The target is 50S ribosomal protein L29 from unclassified Candidatus Peregrinibacteria: MAESKIKQLVENAAFLTQDQKAKMLRLTAKMTPEKLTQIEQFFENTQRDIADMIRVQNAKRQKITSKNG

The starting binder is an antibody Fv, numbered sequentially along each chain: VH: QVQLQQSGAEVKKPGESLKISCEASGYSLEGLLIGWVRQMPGKGLEWMGIILIYYGGTRYSPPFQGQVTITADRSITTAYLEWSSLKASDTAMYYCARGNIRESFGFLDPWGQGTLVTVSS VL: DIQMTQSPDSLAVSLGERATINCESSQTSSSYGLISEFSAWYQQKPGQPPKLLISWADDRASGVPDRFSGSGSGTSFTLTISSLQAEDVAVYYCQQSLKLPRTFGQGTRLEIK

Predicted starting complex, target first:
């Protein structure tokens, strides 16, 4: 049984709570294919935005640790 | 119980610098977002930008990029909004508001009480 | 950037009557069909900070009375107050959370007729 890419994106999203995941699954079950493509883009953009905001601090942390160590 | 406490009202002259604060309490630090929202006198809400306090990463709305700086001190769970050189057009109410990358990811709840900044000669 | 336009700019509604506020996004994005799902409404009473009313199109925030409801389709969504009370006098703002930067509508002033 093949699962949709959308279902996997929703279930694996670290930026959603369990209740938000459940709502998103209900919403996407009723969406057109065009809208589902837009959901994929939303997830990818959101994950990228979060990763970028985290990555800046991780680089700063590594730099500070190297100087103190 | 999450609370946001902002610093007090400011009366400044054009060209002066200013740094206002928003202290969050009662909240888990790691996913905490603080957003800043401007409301000019008699006008609506303008989304200025956000900071992920623990990590320090920021995103700005384009009109505010390069016009203000959003920073944080995660040791006291506080976000800051800073101007290097105030203009009269910076006269406004400034709100901070909470988000979380794992819970609300773009909706703002709760809001601080606001910091009124008045810039006049 | 996604622009949000509310209508009307102001309205007056009699106590106990229904109030309806609309929000529509200007569209230049391939994500047109998601804006209503990633929308929120805020209430700002006179002299107070804004307060979240509705997120995810139709989820009431904690403590928000059930007379407040949200709905929408595509690029258009609404806030409805089913039976207006005096304490509902406020300015109401819509917001999109589909893309950064987030954007607010210009606001709708609601008064008692």
């Amino acid at each position: 049984m093949a699962e949709s890419k959308i279902k996997q994106l929703v279930e694996n999203a670290a930026f959603l709570t369990q209740d938000q995941k459940a709502k998103m699954l209900r919403l996407t079950a009723k969406m057109t294919p065009e809208k589902l493509t837009q959901i994929e883009q939303f997830f990818e953009n959101t994950q990228r935005d979060i990763a970028d905001m985290i990555r800046v601090q991780n680089a700063k942390r590594q730099k500070i640790t190297s100087k103190n160590g | 119980q999450v609370q946001l406490q902002q610093s007090g009202a400011e009366v400044k002259k054009p060209g002066e610098s200013l740094k206002i604060s928003c202290e969050a309490s009662g909240y888990s630090l790691e996913g905490l977002l603080i957003g800043w929202v401007r409301q000019m006198p008699g006008k609506g809400l303008e989304w200025m930008g956000i900071i992920l306090i623990y990590y320090g990463g920021t995103r700005y709305s384009p009109p505010f990029q390069g016009q203000v700086t959003i920073t944080a001190d995660r040791s006291i769970t506080t976000a800051y909004l800073e101007w290097s050189s105030l203009k009269a057009s910076d006269t406004a109410m400034y709100y901070c508001a909470r988000g979380n990358i794992r819970e609300s990811f773009g909706f703002l709840d709760p809001w601080g009480q606001g910091t009124l900044v008045t810039v006049s000669s | 950037d996604i622009q949000m336009t509310q209508s009307p700019d102001s309205l007056a509604v009699s106590l106990g009557e229904r109030a309806t506020i609309n929000c529509e996004s200007s569209q230049t994005s391939s994500s047109y069909g998601l804006i209503s799902e990633f929308s929120a409404w805020y209430q700002q009473k006179p002299g107070q900070p804004p307060k979240l009313l509705i997120s995810w199109a139709d989820d009431r925030a904690s403590g928000v009375p059930d007379r407040f409801s949200g709905s929408g389709s595509g690029t258009s969504f609404t806030l409805t107050i089913s039976s207006l009370q005096a304490e509902d006098v406020a300015v109401y703002y819509c917001q999109q959370s589909l893309k950064l930067p987030r954007t607010f509508g210009q606001g709708t002033r609601l008064e008692i007729k």

The site is mostly helical. The heavy chain covers target Thr46, Ile50, Met53 and Ile54, with heavy-chain Arg59 forming salt bridges to Asp49 and Asp52. The light chain meets a hydrophobic patch around target Met24, Leu27, Ile39 and Phe42, along with polar Lys23 and Gln38. All structures here are predicted, and each verdict on binding is computed from them rather than measured.

Step 1 combines heavy-chain I50L and Y55D with light-chain F38S, and ranks far lower than the start. Heavy-chain Ile50 originally rests on target Met53 and Tyr55 on Ile54 and Gln57, while light-chain Phe38 covers Met24 and Phe42. The variant cannot be placed reliably, but exchanging aromatic rings for small polar groups plausibly uncovers hydrophobic surface.

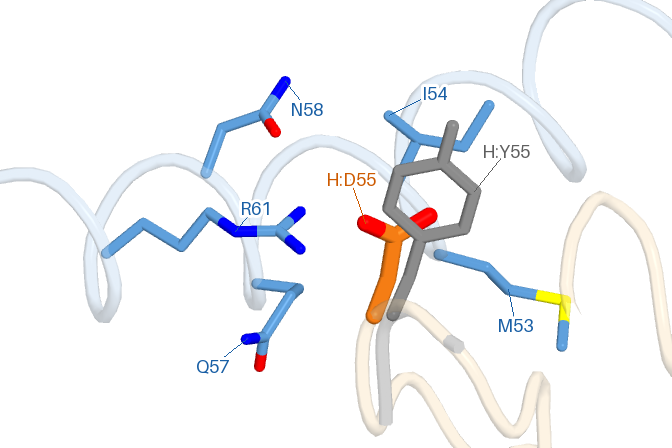
Heavy-chain Y55D laid onto the earlier pose, with the old side chain gray, the new one orange, and target residues including Ile54 and Gln57 blue. The close-ups each come from a single predicted structure, whose polar contacts are dashed; only those that persist from model to model count as bonds in the text.

Step 2 tries heavy-chain I50A, I51Y and G56Y, and the predicted effect is strongly negative. Alanine shortens a side chain that meets target Met53, and the tyrosines add bulk at positions that only graze Met53 and Gln57. Lost packing or crowding could be responsible, though no dependable pose emerges.

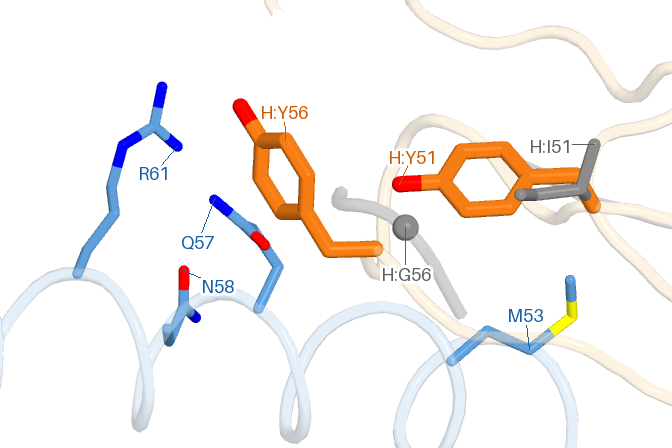
Heavy-chain G56Y and I51Y laid onto the earlier pose, beside target Met53 and Gln57.

In step 3, heavy-chain L52W and F105G with light-chain E37V are predicted to diminish binding sharply. The original residues contact target Met53, Thr46 and Leu27, respectively. The new arrangement is uncertain; losing the ring at heavy-chain 105, which may also loosen CDR-H3, is one possible cause.

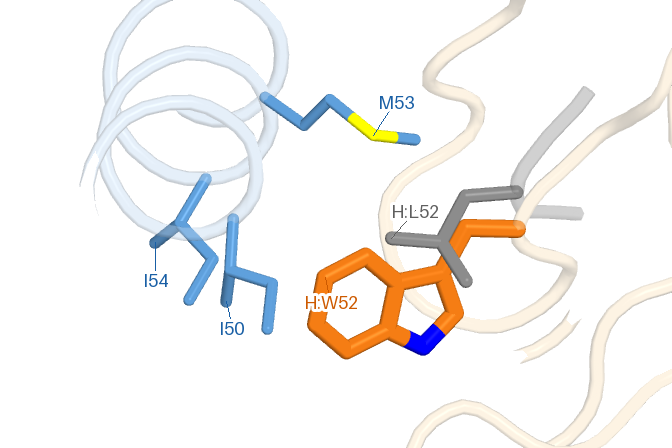
Heavy-chain L52W with target Ile50, Met53 and Ile54.

Step 4 makes heavy-chain I50M and G56S plus light-chain G33R, and ranks much worse. Light-chain Gly33 has a backbone hydrogen bond with target Gln38, and arginine would bring bulk and positive charge near target Lys35. Without a trustworthy model of the complex, that explanation stays tentative.

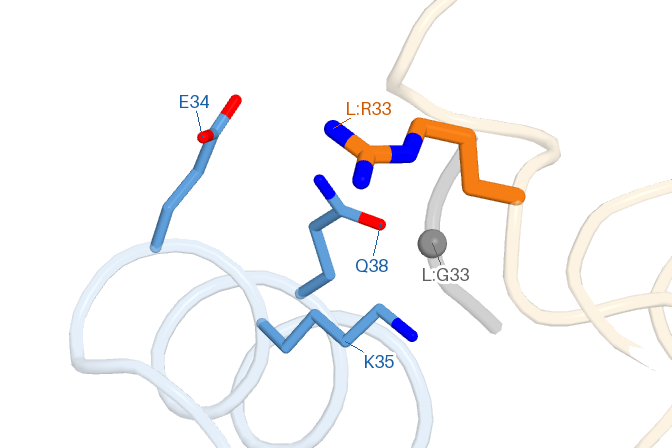
Light-chain G33R with target Glu34, Lys35 and Gln38.

Step 5 joins heavy-chain L52R to light-chain L34P, W56Y and L98Y, a set predicted to be very damaging. All alter packing residues, including light-chain Leu34 against target Met31, Gln38 and Ile39, and light-chain Trp56 against Leu16, Gln20, Lys23 and Met24. No clear pose remains to separate their effects, and the start is still the working design.

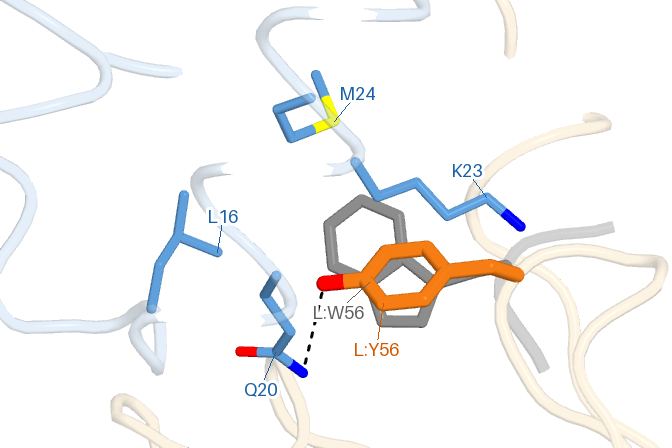
Light-chain W56Y with target Leu16, Gln20, Lys23 and Met24.

Step 6 introduces heavy-chain G106F with light-chain S31V and G33P, and is predicted to boost binding. Where glycine makes no stable contact, heavy-chain Phe106 reaches target Phe15, Phe42 and Thr46. Light-chain Pro33 trades the backbone hydrogen bond for packing against target Lys35 and Gln38, while Val31, like serine, only brushes Gln38. The added nonpolar contact probably outweighs heavy-chain Glu103 slipping off target Thr17. All three mutations are carried forward.

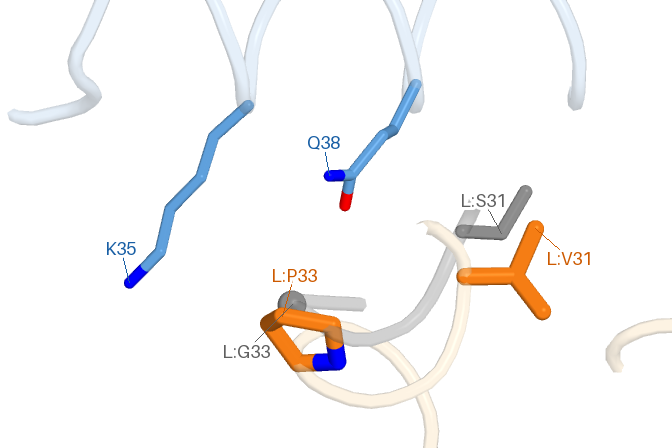
Light-chain G33P and S31V with target Lys35 and Gln38.

Step 7, heavy-chain L52Y, E103Q and F105Y, ranks about level with the new working design. Tyr52 adds contact with target Ile54 and Tyr105 with Phe15, but Gln103 gives up a backbone hydrogen bond to Gln20, and heavy-chain Phe106 loses target Thr46. The gains and losses may cancel, and nothing is kept.

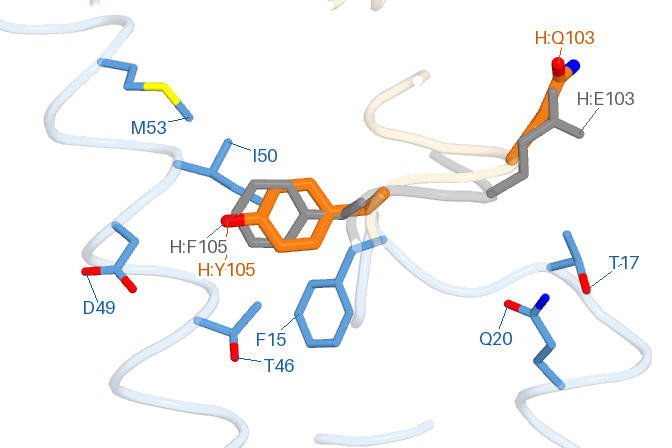
Heavy-chain F105Y and E103Q with target Phe15, Gln20, Thr46 and Ile50.

In step 8, heavy-chain I50E and R102H with light-chain F38H rank far lower. Heavy-chain Glu50 loses target Met53, and light-chain His38 keeps Phe42 but not Met24. Heavy-chain 102 stays peripheral either way. Elsewhere, heavy-chain Gly57 gains a backbone hydrogen bond to target Met53, and light-chain Leu100 leaves Asp49. Polar groups seem poor partners for the target's methionines.

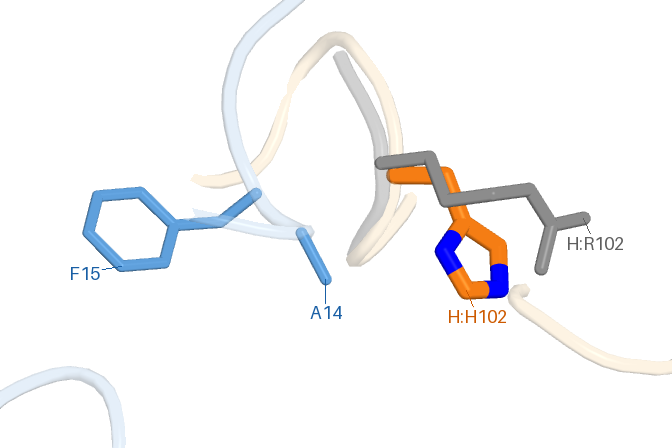
Heavy-chain R102H with target Ala14 and Phe15.

Step 9 brings heavy-chain Y55V with light-chain L34I and L98M, and is predicted to be tolerated, without gain. The light-chain replacements stay hydrophobic and retain target Ile39 and Phe42. Heavy-chain Val55 hardly reaches target Ile54 and Gln57, and Arg59 stops packing against Met53, suggesting that these contacts are dispensable here. The working design is unchanged.

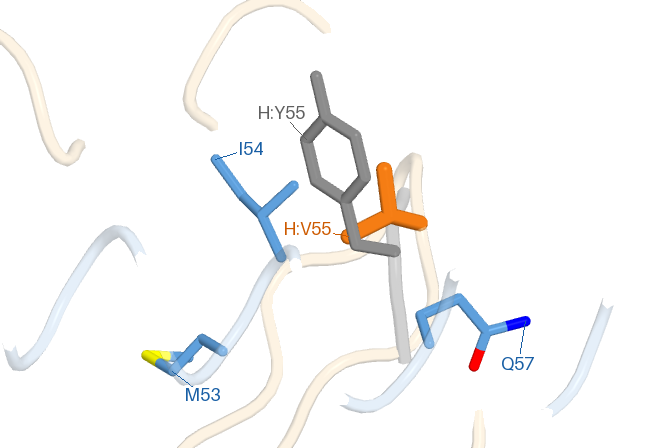
Heavy-chain Y55V with target Met53, Ile54 and Gln57.

For step 10, heavy-chain I50M and R102T with light-chain L34I, the predicted effect is neutral. Heavy-chain Met50 preserves packing against target Met53, and Thr102 remains marginal. Light-chain Ile34 extends from target Ile39 to Met31, Lys35 and Gln38, and heavy-chain Leu33 and Gly57 pick up Met53, so extra contacts need not improve the ranking. The set is dropped, though it suggests that I50M alone does not explain step 4.

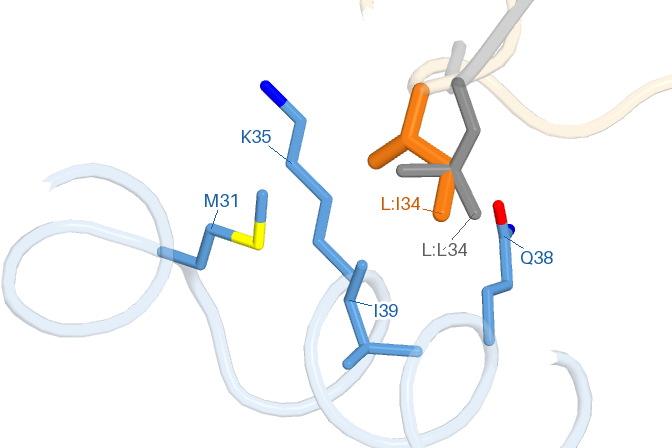
Light-chain L34I with target Met31, Lys35, Gln38 and Ile39.

Step 11 pairs heavy-chain F106Y with light-chain F38E and D58P, and ranks much worse. Light-chain Glu38 loses target Met24 and scarcely meets Phe42, while Pro58 removes a salt bridge to Lys23. Heavy-chain Tyr106 retains target Phe15 and Phe42 but not Thr46. A charge beside the hydrophobic patch is a likely cost, consistent with the other polar replacements of light-chain Phe38.

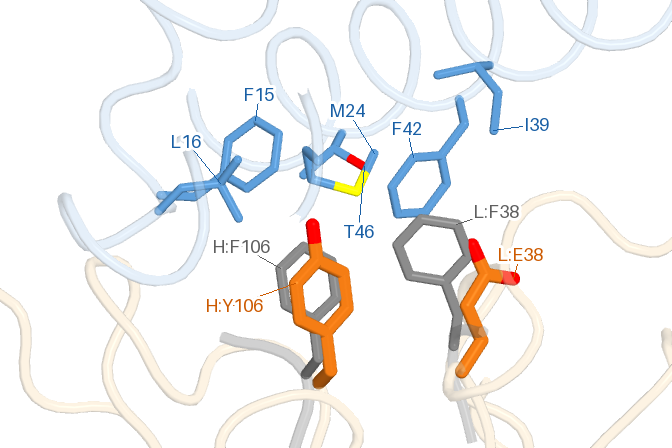
Heavy-chain F106Y and light-chain F38E with target Phe15, Met24, Phe42 and Thr46.

In step 12, heavy-chain R102K, F105G and F106Y with light-chain D58N are predicted to diminish binding greatly. Heavy-chain Gly105 gives up target Thr46 and Ile50, Tyr106 leaves Phe15 and Phe42, and Lys102 stays at the fringe. Light-chain Asn58 cannot keep the salt bridge to target Lys23, and Leu100 loses Asp49. The loss of aromatic packing from CDR-H3 is a plausible main cause.

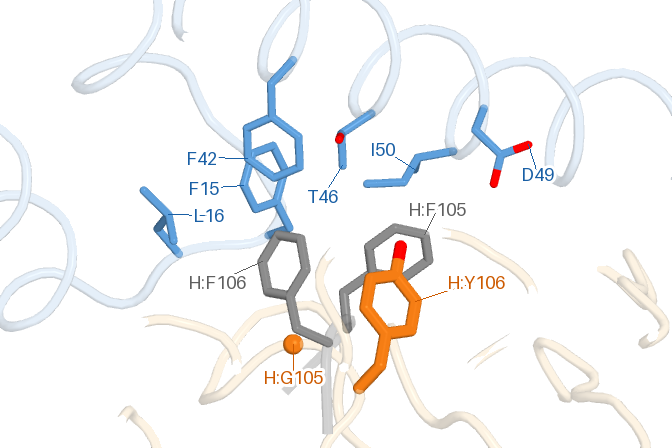
Heavy-chain F106Y and F105G with target Phe15, Phe42, Thr46 and Ile50.

Step 13 combines heavy-chain F105Y with light-chain A57L, D59T and L98F, and ranks higher. Heavy-chain Tyr105 keeps target Thr46 and Ile50 and adds Met53, while light-chain Phe98 spans Ile39 as well as Phe42. Light-chain Leu57 makes no lasting contact, Thr59 forfeits a salt bridge to target Lys23, and Trp56 loses Met24. Broader aromatic coverage may more than repay those losses. All four mutations enter the working design.

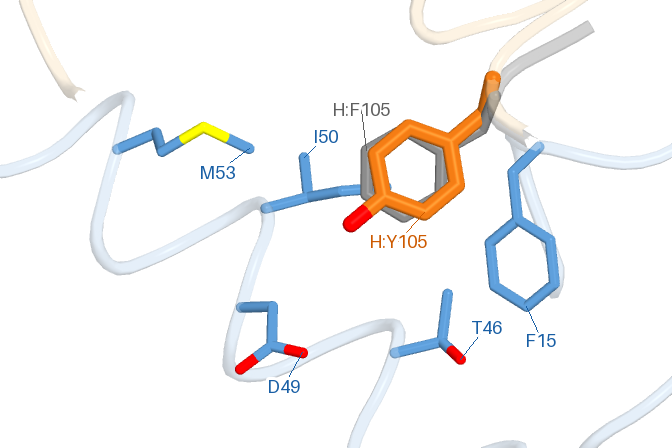
Heavy-chain F105Y with target Thr46, Ile50 and Met53.

Step 14, heavy-chain I101L and F107W with light-chain Y32S, is predicted to be advantageous. Heavy-chain Leu101 turns a glancing contact with target Ile50 into packing, whereas Trp107 only skims Gln20 and light-chain 32 stays out of contact. Light-chain Leu34 gains target Leu27, and Glu37 and Trp56 settle against Lys23, although Trp56 loses Leu16 and Asp58 its salt bridge. The benefit may come from the leucine's shape or from this wider adjustment. The three mutations are kept.

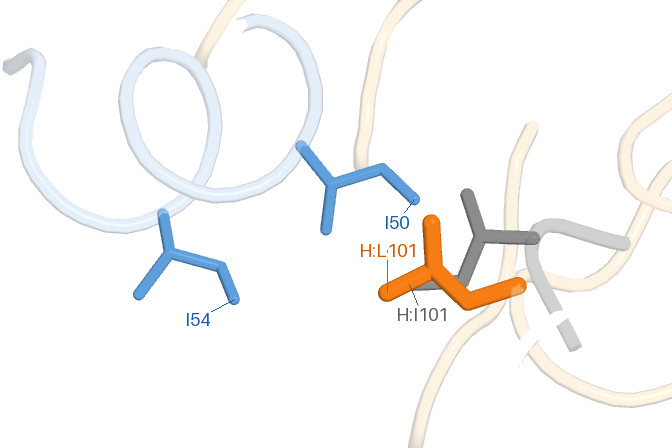
Heavy-chain I101L with target Ile50 and Ile54.

Step 15 makes heavy-chain L52F, R102F, F106R and W107N, and ranks far worse. Arg106 loses the ring's packing against target Phe15 and Phe42, probably because a charged group suits that surface poorly. Phe52 still covers target Met53 and Ile54, while positions 102 and 107 have little contact before or after. Light-chain Leu34 also loses target Leu27, and gains elsewhere appear not to compensate.

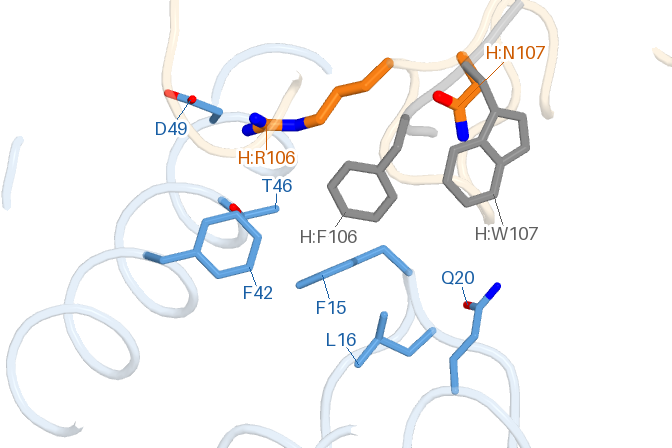
Heavy-chain F106R and W107N with target Phe15, Gln20, Phe42 and Thr46.

The best design overall comes from step 14 and ranks far higher than the start. It carries heavy-chain I101L, F105Y, G106F and F107W, and light-chain S31V, Y32S, G33P, A57L, D59T and L98F.

Its sequence is: VH: QVQLQQSGAEVKKPGESLKISCEASGYSLEGLLIGWVRQMPGKGLEWMGIILIYYGGTRYSPPFQGQVTITADRSITTAYLEWSSLKASDTAMYYCARGNLRESYFWLDPWGQGTLVTVSS VL: DIQMTQSPDSLAVSLGERATINCESSQTSSVSPLISEFSAWYQQKPGQPPKLLISWLDTRASGVPDRFSGSGSGTSFTLTISSLQAEDVAVYYCQQSFKLPRTFGQGTRLEIK

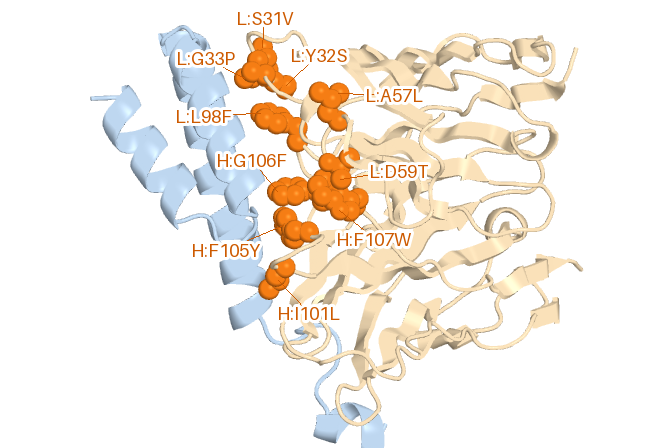
The whole final complex, with the target pale blue, the binder pale orange and side chains that differ from the start as orange spheres.

Against this target, the predictions favor broad hydrophobic coverage, with the caveat that no mutation is tested alone. Aromatic rings surround target Phe42: heavy-chain Phe106 also reaches Phe15, light-chain Phe38 reaches Leu16 and Met24, and light-chain Phe98 reaches Ile39. Target Ile50 suits an aromatic at heavy-chain 105 and leucine at 101. Target Met53 suits isoleucine or methionine at heavy-chain 50 and leucine at 52, where tyrosine is also tolerated. Light-chain Pro33 and an aliphatic residue at 34 cover the area around target Ile39, and light-chain Trp56 lies across Gln20, Lys23 and Met24.

Charges fit where they have partners, as with heavy-chain Arg59 at target Asp49 and Asp52, and light-chain Glu37 at Lys23, although the salt bridges from light-chain 58 and 59 appear expendable. The predictions disfavor sets that put polar or charged residues at light-chain 38, charges at heavy-chain 50 or 52, glycine at heavy-chain 105, or arginine or even tyrosine in place of heavy-chain Phe106.